Scientist: The target is an antitoxin SocA-like Panacea domain-containing protein from Planctomycetia.

Target sequence: MSRQCVQGVTNYIVWDCHEAGSYITLAKLQKLLYFAQARHLAMHDEPLFAGRFEAWAHGPTLRSVHRRFEHFGWRSLDEFIPRPVLDPHTEQFLKTMLDELGEFDARHLEAMIHRDDAWLAAREGAPECVDGRWEGVISEDLMREVYRRRLDPEAAGV

Starting minibinder: GLSERERRLRNFQNDVIDHFDEFLLGDIPEEEYEAFIEYLEKRLDEYLAKVDNEEDRRKARELVEALKEDAKEAYERAKRLREAEEGEER

Backbone model:
């Protein structure tokens, strides 16, 4: 199967964290999914998976993933997840991304997103919300543009 | 990069900090506060069972103690706010 759904990518990220002995929260998972999509758009000019990220106050959010895991609250996502079957290109892409982002806690990832023009544009016009939810959709075109600049070797400096 | 020992400490620190941040976003009733303290103690015990380096063990203990103090302050603040809102009826 060459096409990926968001739940398969989600399962891979959670499974990979568990194999490394890490304890992942829903908030960190949502940020990693956002980076996966944004980096894939920037590198391959197409989305990794179908899904609309909403610009909630706390960060980019996929409602389907939120609904699946919200009952954990602050707790680790310690649901048993067998290794998902992904095509080899997608698996290598995710592995590389997770190796690069694995050193950062969720606060650092959030700070990267808060400077992200794609997220900021979707926040524009957000009403006051008691739970911080906002149905503003983050533009994939802007995600691609922002993350192409961030991944540019001359701009990266590493 | 980081050695395996350094990565193990970093992962522990990141994990407990991530959970603390999520704990702060909730309503923080007494049972969730108590569960969070228990979570921190469990994760610390698990880390200390696997790690012999004394400096890393000290850093892990210091972080957990700091998070326990911050969690207590957050719980007490949330409790006072709830009691103030309810106490106006009486």
């Amino acid at each position: 199967m060459s096409r990926q759904c968001v739940q398969g990518v989600t399962n891979y990220i959670v499974w990979d964290c568990h194999e490394a002995g890490s304890y992942i929260t829903l908030a960190k998972l949502q940020k990693l999914l956002y980076f996966a999509q944004a980096r894939h758009l920037a590198m391959h000019d197409e989305p990794l998976f179908a899904g609309r990220f909403e610009a909630w106050a706390h960060g980019p959010t996929l409602r389907s993933v939120h609904r699946r895991f919200e009952h954990f609250g602050w707790r680790s996502l310690d649901e048993f997840i067998p290794r998902p079957v992904l095509d080899p290109h997608t698996e290598q892409f995710l592995k590389t991304m997770l190796d690069e982002l694995g050193e950062f806690d969720a606060r650092h990832l959030e700070a990267m997103i808060h400077r992200d023009d794609a997220w900021l544009a979707a926040r524009e016009g957000a009403p006051e919300c008691v739970d911080g939810r906002w149905e503003g959709v983050i533009s994939e075109d802007l995600m691609r543009e922002v993350y192409r600049r961030r991944l540019d070797p001359e701009a990266a400096g590493v | 990069g980081l050695s395996e020992r350094e990565r193990r400490l970093r992962n522990f620190q990141n994990d407990v900090i991530d959970h603390f941040d999520e704990f702060l976003l909730g309503d923080i009733p007494e049972e969730e506060y108590e569960a969070f303290i228990e979570y921190l103690e469990k994760r610390l015990d698990e880390y200390l069972a696997k790690v012999d380096n004394e400096e890393d063990r000290r850093k892990a203990r210091e972080l957990v103690e700091a998070l326990k103090e911050d969690a207590k302050e957050a719980y007490e603040r949330a409790k006072r706010l709830r009691e103030a809102e309810e106490g106006e009826e009486r």

Colleague: All structures and outcomes here are computed, not measured, and real binding may differ.

Scientist: The first step is Asp15→Lys + Glu22→Gln + Phe36→Trp. On the target, Tyr23 hydrogen-bonds to the old aspartate, Thr25 and Ala27 meet the glutamate, and Trp74 meets both glutamate and phenylalanine. What happens?

Colleague: Predicted affinity decreases sharply, and the binder cannot be placed reliably. Reversing the charge at 15 may disrupt its bond, but the three effects are entangled.

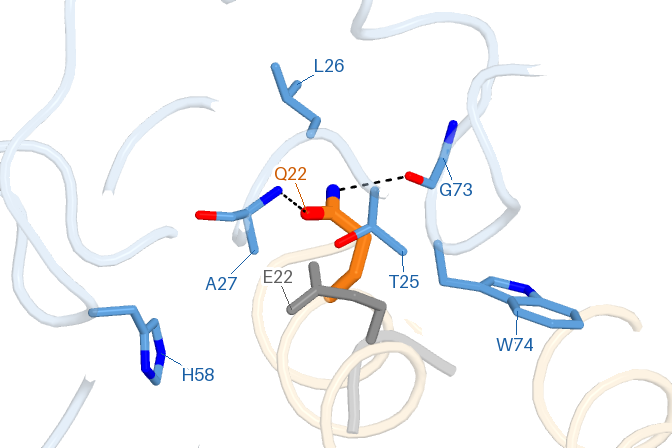
Glu22→Gln near target Thr25, Ala27 and Trp74, with the old side chain gray, the new one orange and target residues blue. Here and below, any dashes link polar atoms that lie close in one sampled model; the text follows the consensus of the predictions, so the two can differ.

Scientist: What about Asn11→Asp, where the asparagine has no lasting contact?

Colleague: It is predicted to weaken binding. Aspartate finds no partner either, so the contacts leave this unexplained.

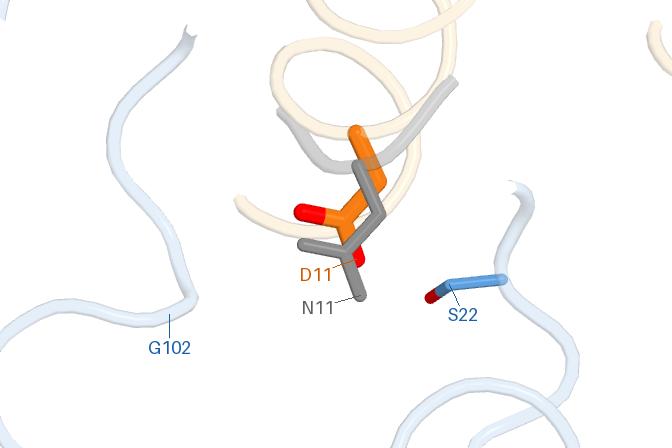
Asn11→Asp with target Ser22 and Gly102.

Scientist: Binder Asn14 hydrogen-bonds to the backbone of target Glu103 and touches Asp105. How does Asn14→Tyr fare?

Colleague: Predicted affinity hardly moves. The ring lies against target Glu103, Phe104, Asp105 and His108, while binder Arg7 gains a salt bridge to Glu103. These gains may just offset the lost hydrogen bond. The starting design remains the template.

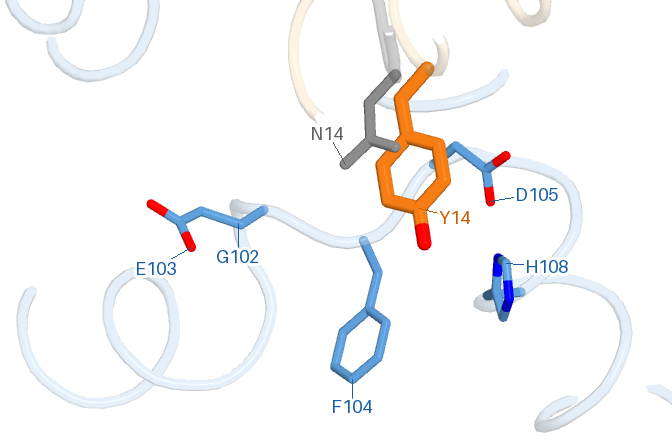
Asn14→Tyr with target Glu103, Phe104, Asp105 and His108.

Scientist: And Phe36→Trp alone, replacing the second-helix ring that rests on target Trp74?

Colleague: The calculation disfavors it. The new ring still meets Trp74, but binder His19 loses its contact there, suggesting that extra bulk disturbs the surrounding fit.

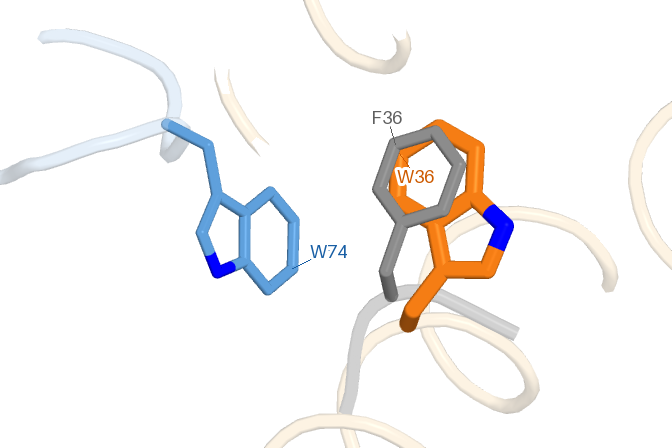
Phe36→Trp beside target Trp74.

Scientist: Leu25, in the binder's first helix, only grazes target His58. What does Leu25→Lys do?

Colleague: It is predicted to strengthen binding. Lysine settles against His58, perhaps because its long, flexible chain reaches farther than branched leucine. This design becomes the template.

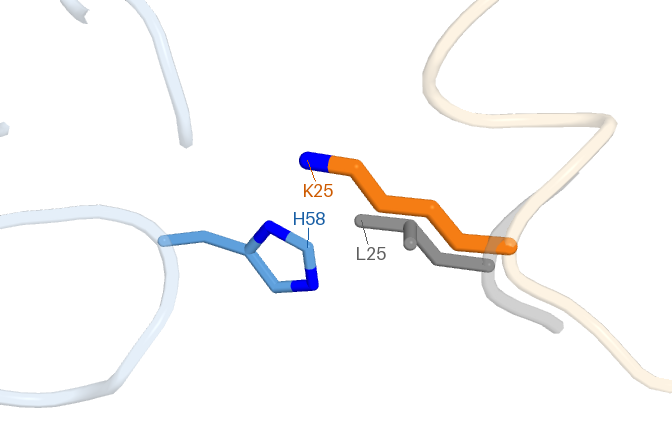
Leu25→Lys beside target His58.

Scientist: Next is Arg7→Lys, where arginine has no consistent partner.

Colleague: Predicted binding is essentially unchanged, and arginine stays. Lysine keeps the charge and also lacks a partner, which probably explains the indifference.

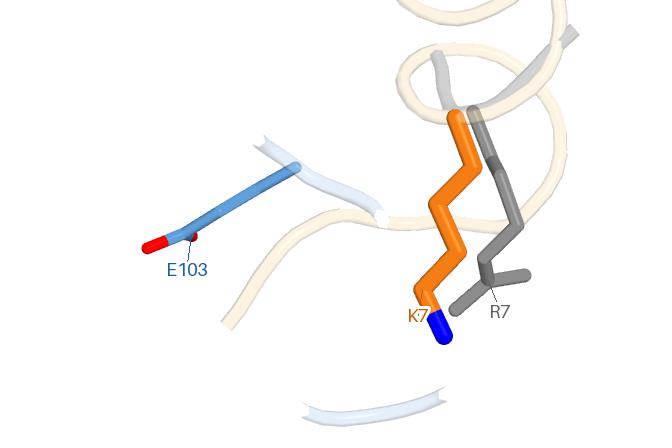
Arg7→Lys with target Glu103.

Scientist: Binder Asp18 forms a salt bridge with target Lys28 and a hydrogen bond to the Ala106 backbone, close to the like-charged Asp105. What follows from Asp18→His?

Colleague: It is predicted to impair binding severely. The binder sits differently, and histidine holds no stable contact. The small carboxylate seems to help position the helix despite the acid nearby.

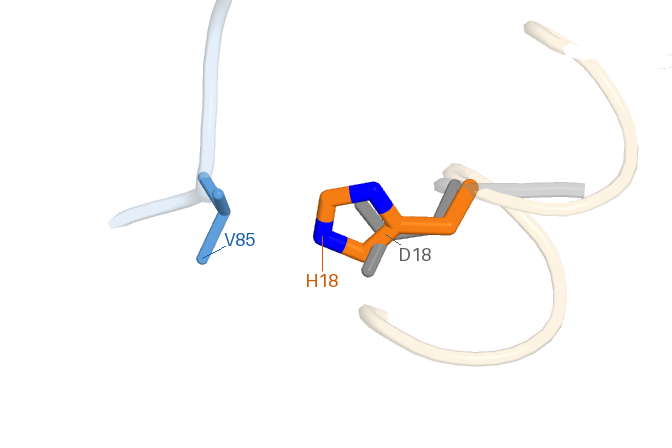
Asp18→His with target Val85, the old binder overlaid on the new pose.

Scientist: Does Glu4→Pro matter, given that the glutamate doesn't engage the target?

Colleague: It is computed to be neutral and isn't kept. Proline makes no lasting contact either, and is probably tolerated because a helix's first turn needs no backbone NH bonds.

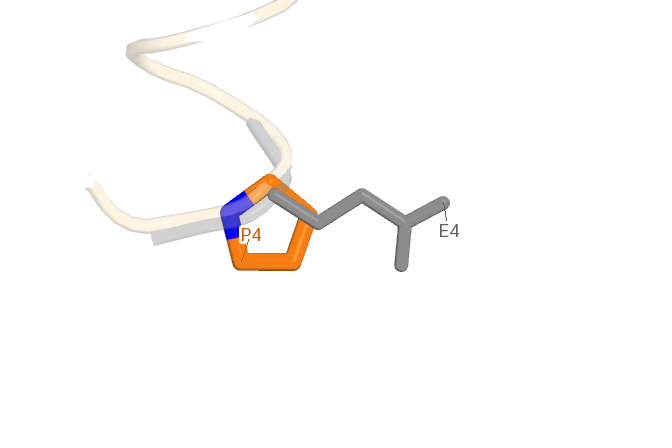
Glu4→Pro, with no target residue near enough to draw.

Scientist: Now Phe23→Val + Lys25→Asn + Arg43→Tyr. The old residues touch target Trp74, His58 and Tyr23, respectively.

Colleague: The calculation strongly disfavors this set. Each replacement keeps its partner, while target Ser76 trades a hydrogen bond with binder His19 for one with Tyr39. Shorter side chains at 23 and 25 may fit less snugly, but the contacts don't account for so large a drop.

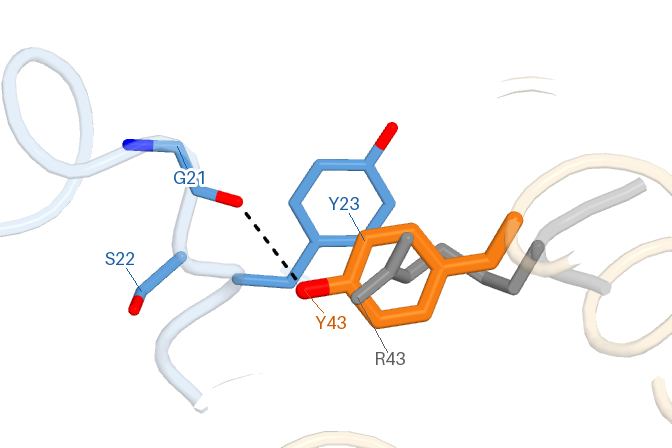
Arg43→Tyr with target Gly21, Ser22 and Tyr23.

Scientist: What of Arg7→Thr + Asp15→Tyr + Lys25→Asn? The arginine is unengaged, the aspartate hydrogen-bonds to target Ser22 and the Tyr23 backbone, and the lysine meets target His58.

Colleague: Binding is predicted to weaken greatly, and no dependable arrangement emerges. A bulky ring may not fit the aspartate's polar niche, though the change at 25 could contribute.

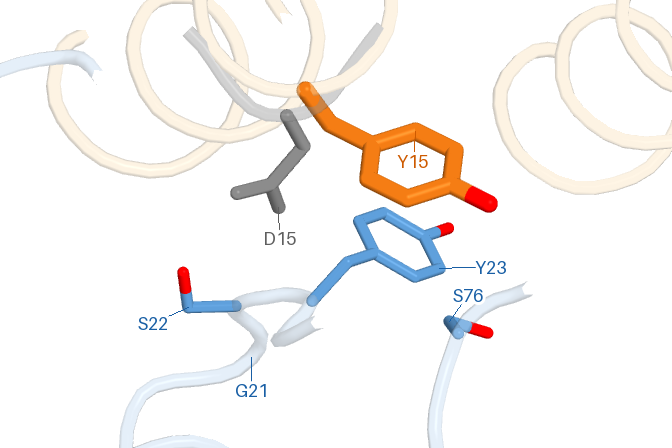
Asp15→Tyr with target Ser22, Tyr23 and Ser76.

Scientist: Arg10→Glu + Asp15→Pro + Phe23→Leu replaces that same aspartate, an arginine against target Glu103, and a ring against target Trp74. The result?

Colleague: It is computed to be highly unfavorable, leaving the binder's position uncertain. A mid-helix proline could distort the backbone, and the new glutamate could repel Glu103; neither is tested alone.

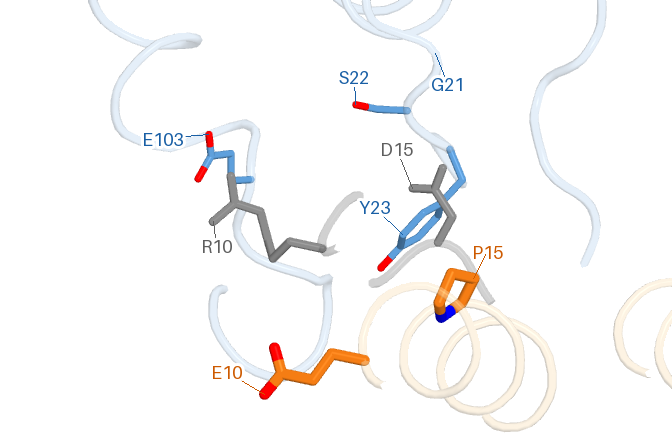
Asp15→Pro + Arg10→Glu with target Ser22, Tyr23 and Glu103.

Scientist: Consider Asp18→Leu + Asp21→Gln + Arg43→Met. The aspartates pair with target Lys28 and Arg107, respectively, and the arginine lies against target Tyr23.

Colleague: Predicted affinity decreases. The binder relocates, bringing leucine to target Val85 and glutamine to target Gln4 and Cys5, with methionine unengaged. Losing both acids plausibly removes the charge match with the original site.

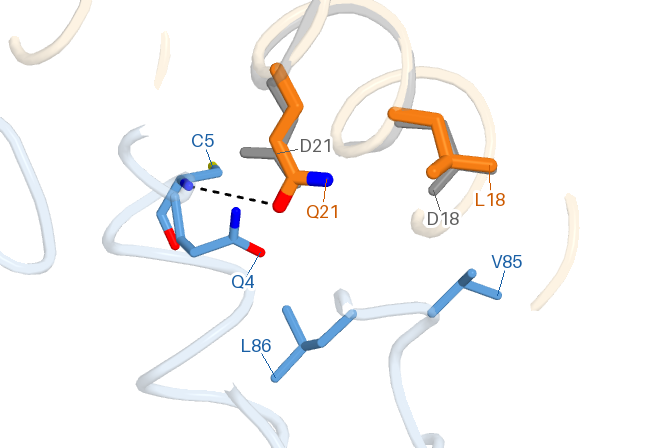
Asp18→Leu + Asp21→Gln with target Gln4, Cys5 and Val85, the old binder overlaid on the new pose.

Scientist: And Glu4→Lys + Arg8→Lys + Lys25→Gly? Of these, only Lys25 steadily touches the target, at His58.

Colleague: This step is predicted to impair binding. None of the new residues holds a contact. Glycine gives up His58 and may loosen the helix, making it the likeliest cause, though not an isolated one.

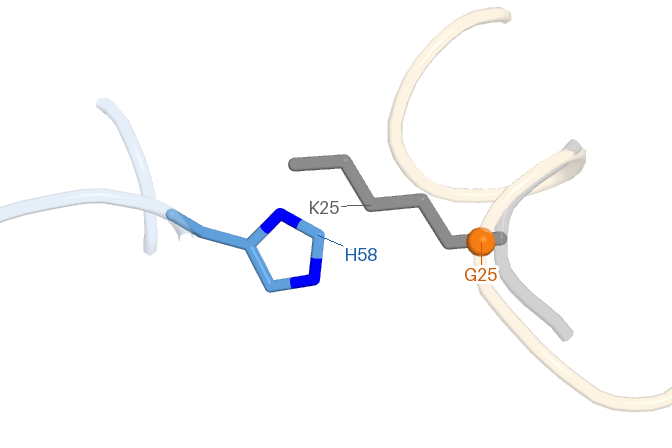
Lys25→Gly with target His58.

Scientist: Next comes Asp15→Asn + His19→Ser + Glu69→Lys. The aspartate bonds to target Ser22 and Tyr23. The histidine nestles among target Tyr23, Thr25, Trp74 and Arg75 and bonds to Ser76. The glutamate has no partner.

Colleague: Predicted affinity stays about level, so the template stands. Asparagine touches target Tyr23 and bonds to Ser76, while serine bonds to the Trp74 backbone. Binder Asn11 and Ala35 gain contacts, whereas Asp18 loses its salt bridge and Asp21 and Glu22 lose some packing. The changes may cancel out.

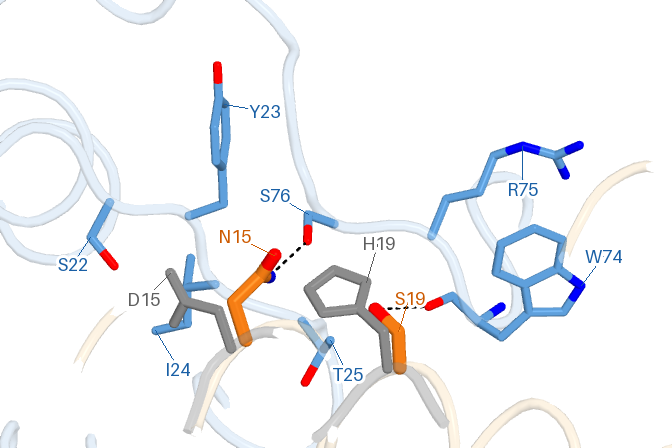
His19→Ser + Asp15→Asn with target Tyr23, Trp74 and Ser76.

Scientist: How about Asp18→Trp + His19→Phe + Lys25→Tyr? On the target, the aspartate holds Lys28 and Ala106, the histidine the patch around Ser76, and the lysine His58.

Colleague: Predicted affinity decreases steeply, with no trustworthy placement. The aromatic replacements probably sacrifice polar bonds and crowd the interface.

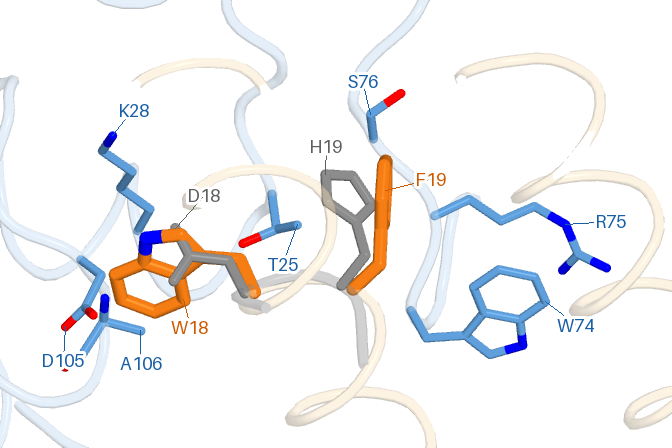
His19→Phe + Asp18→Trp with target Lys28, Trp74, Ser76 and Ala106.

Scientist: And His19→Asn + Asn53→His + Leu81→Glu? The old histidine occupies that patch around target Ser76, while Asn53, in a binder loop, and Leu81, in the third helix, lack partners.

Colleague: This is predicted to improve binding and becomes the template. Asn19 hydrogen-bonds to target Ser76 and the Trp74 backbone; the other two remain unengaged. Binder Asn11 now reaches target Ala20 and Ser22, and binder Tyr39 meets target Arg75. Salt bridges to target Lys28 and Arg75 disappear, as does a hydrogen bond to Tyr23. A compact amide may seat the helix better, but the credit belongs to the set.

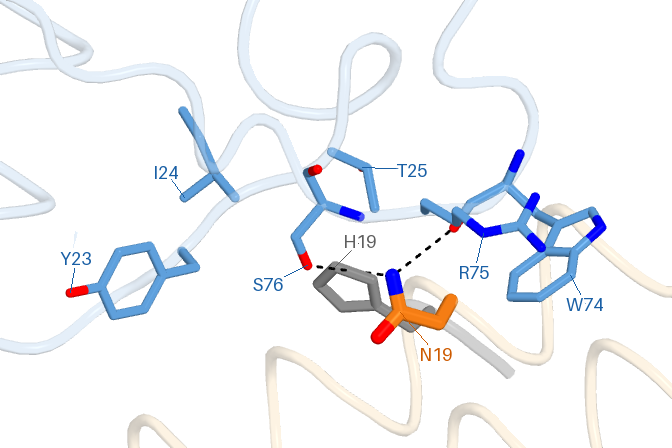
His19→Asn with target Tyr23, Trp74, Arg75 and Ser76.

Scientist: Which design comes out best overall?

Colleague: The one carrying His19→Asn + Leu25→Lys + Asn53→His + Leu81→Glu. Its interface is confidently modelled, and it is predicted to bind far better than the start.

Final sequence: GLSERERRLRNFQNDVIDNFDEFLKGDIPEEEYEAFIEYLEKRLDEYLAKVDHEEDRRKARELVEALKEDAKEAYERAKREREAEEGEER

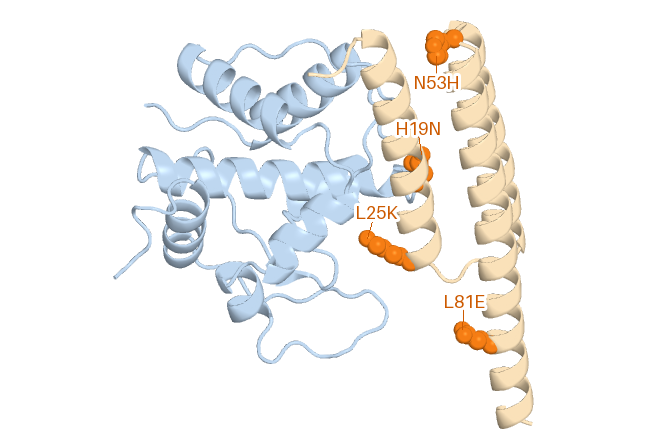
The final complex, with the target pale blue, the binder pale orange and substituted side chains as orange spheres.

Scientist: So what does this target want from a binder?

Colleague: The predictions favor a first helix presenting short polar side chains: Asp15 toward target Ser22 and Tyr23, Asp18 toward the target's Ala106 backbone, and Asn19 toward target Trp74 and Ser76. Every design replacing Asp18 fares worse, although its salt bridge appears dispensable. Lysine at binder position 25, against target His58, is the only gain traced to a single substitution.

In the favored design, binder Arg10 and Asp21 pair with target Glu103 and Arg107, while binder Phe23, Phe36 and Tyr39 gather around target Trp74. The calculations argue against tryptophan at 36 and aspartate at 11. Less certainly, since they come only in combinations, they also disfavor large residues or proline at 15, phenylalanine at 19, and shortening the side chains at 23 or 25.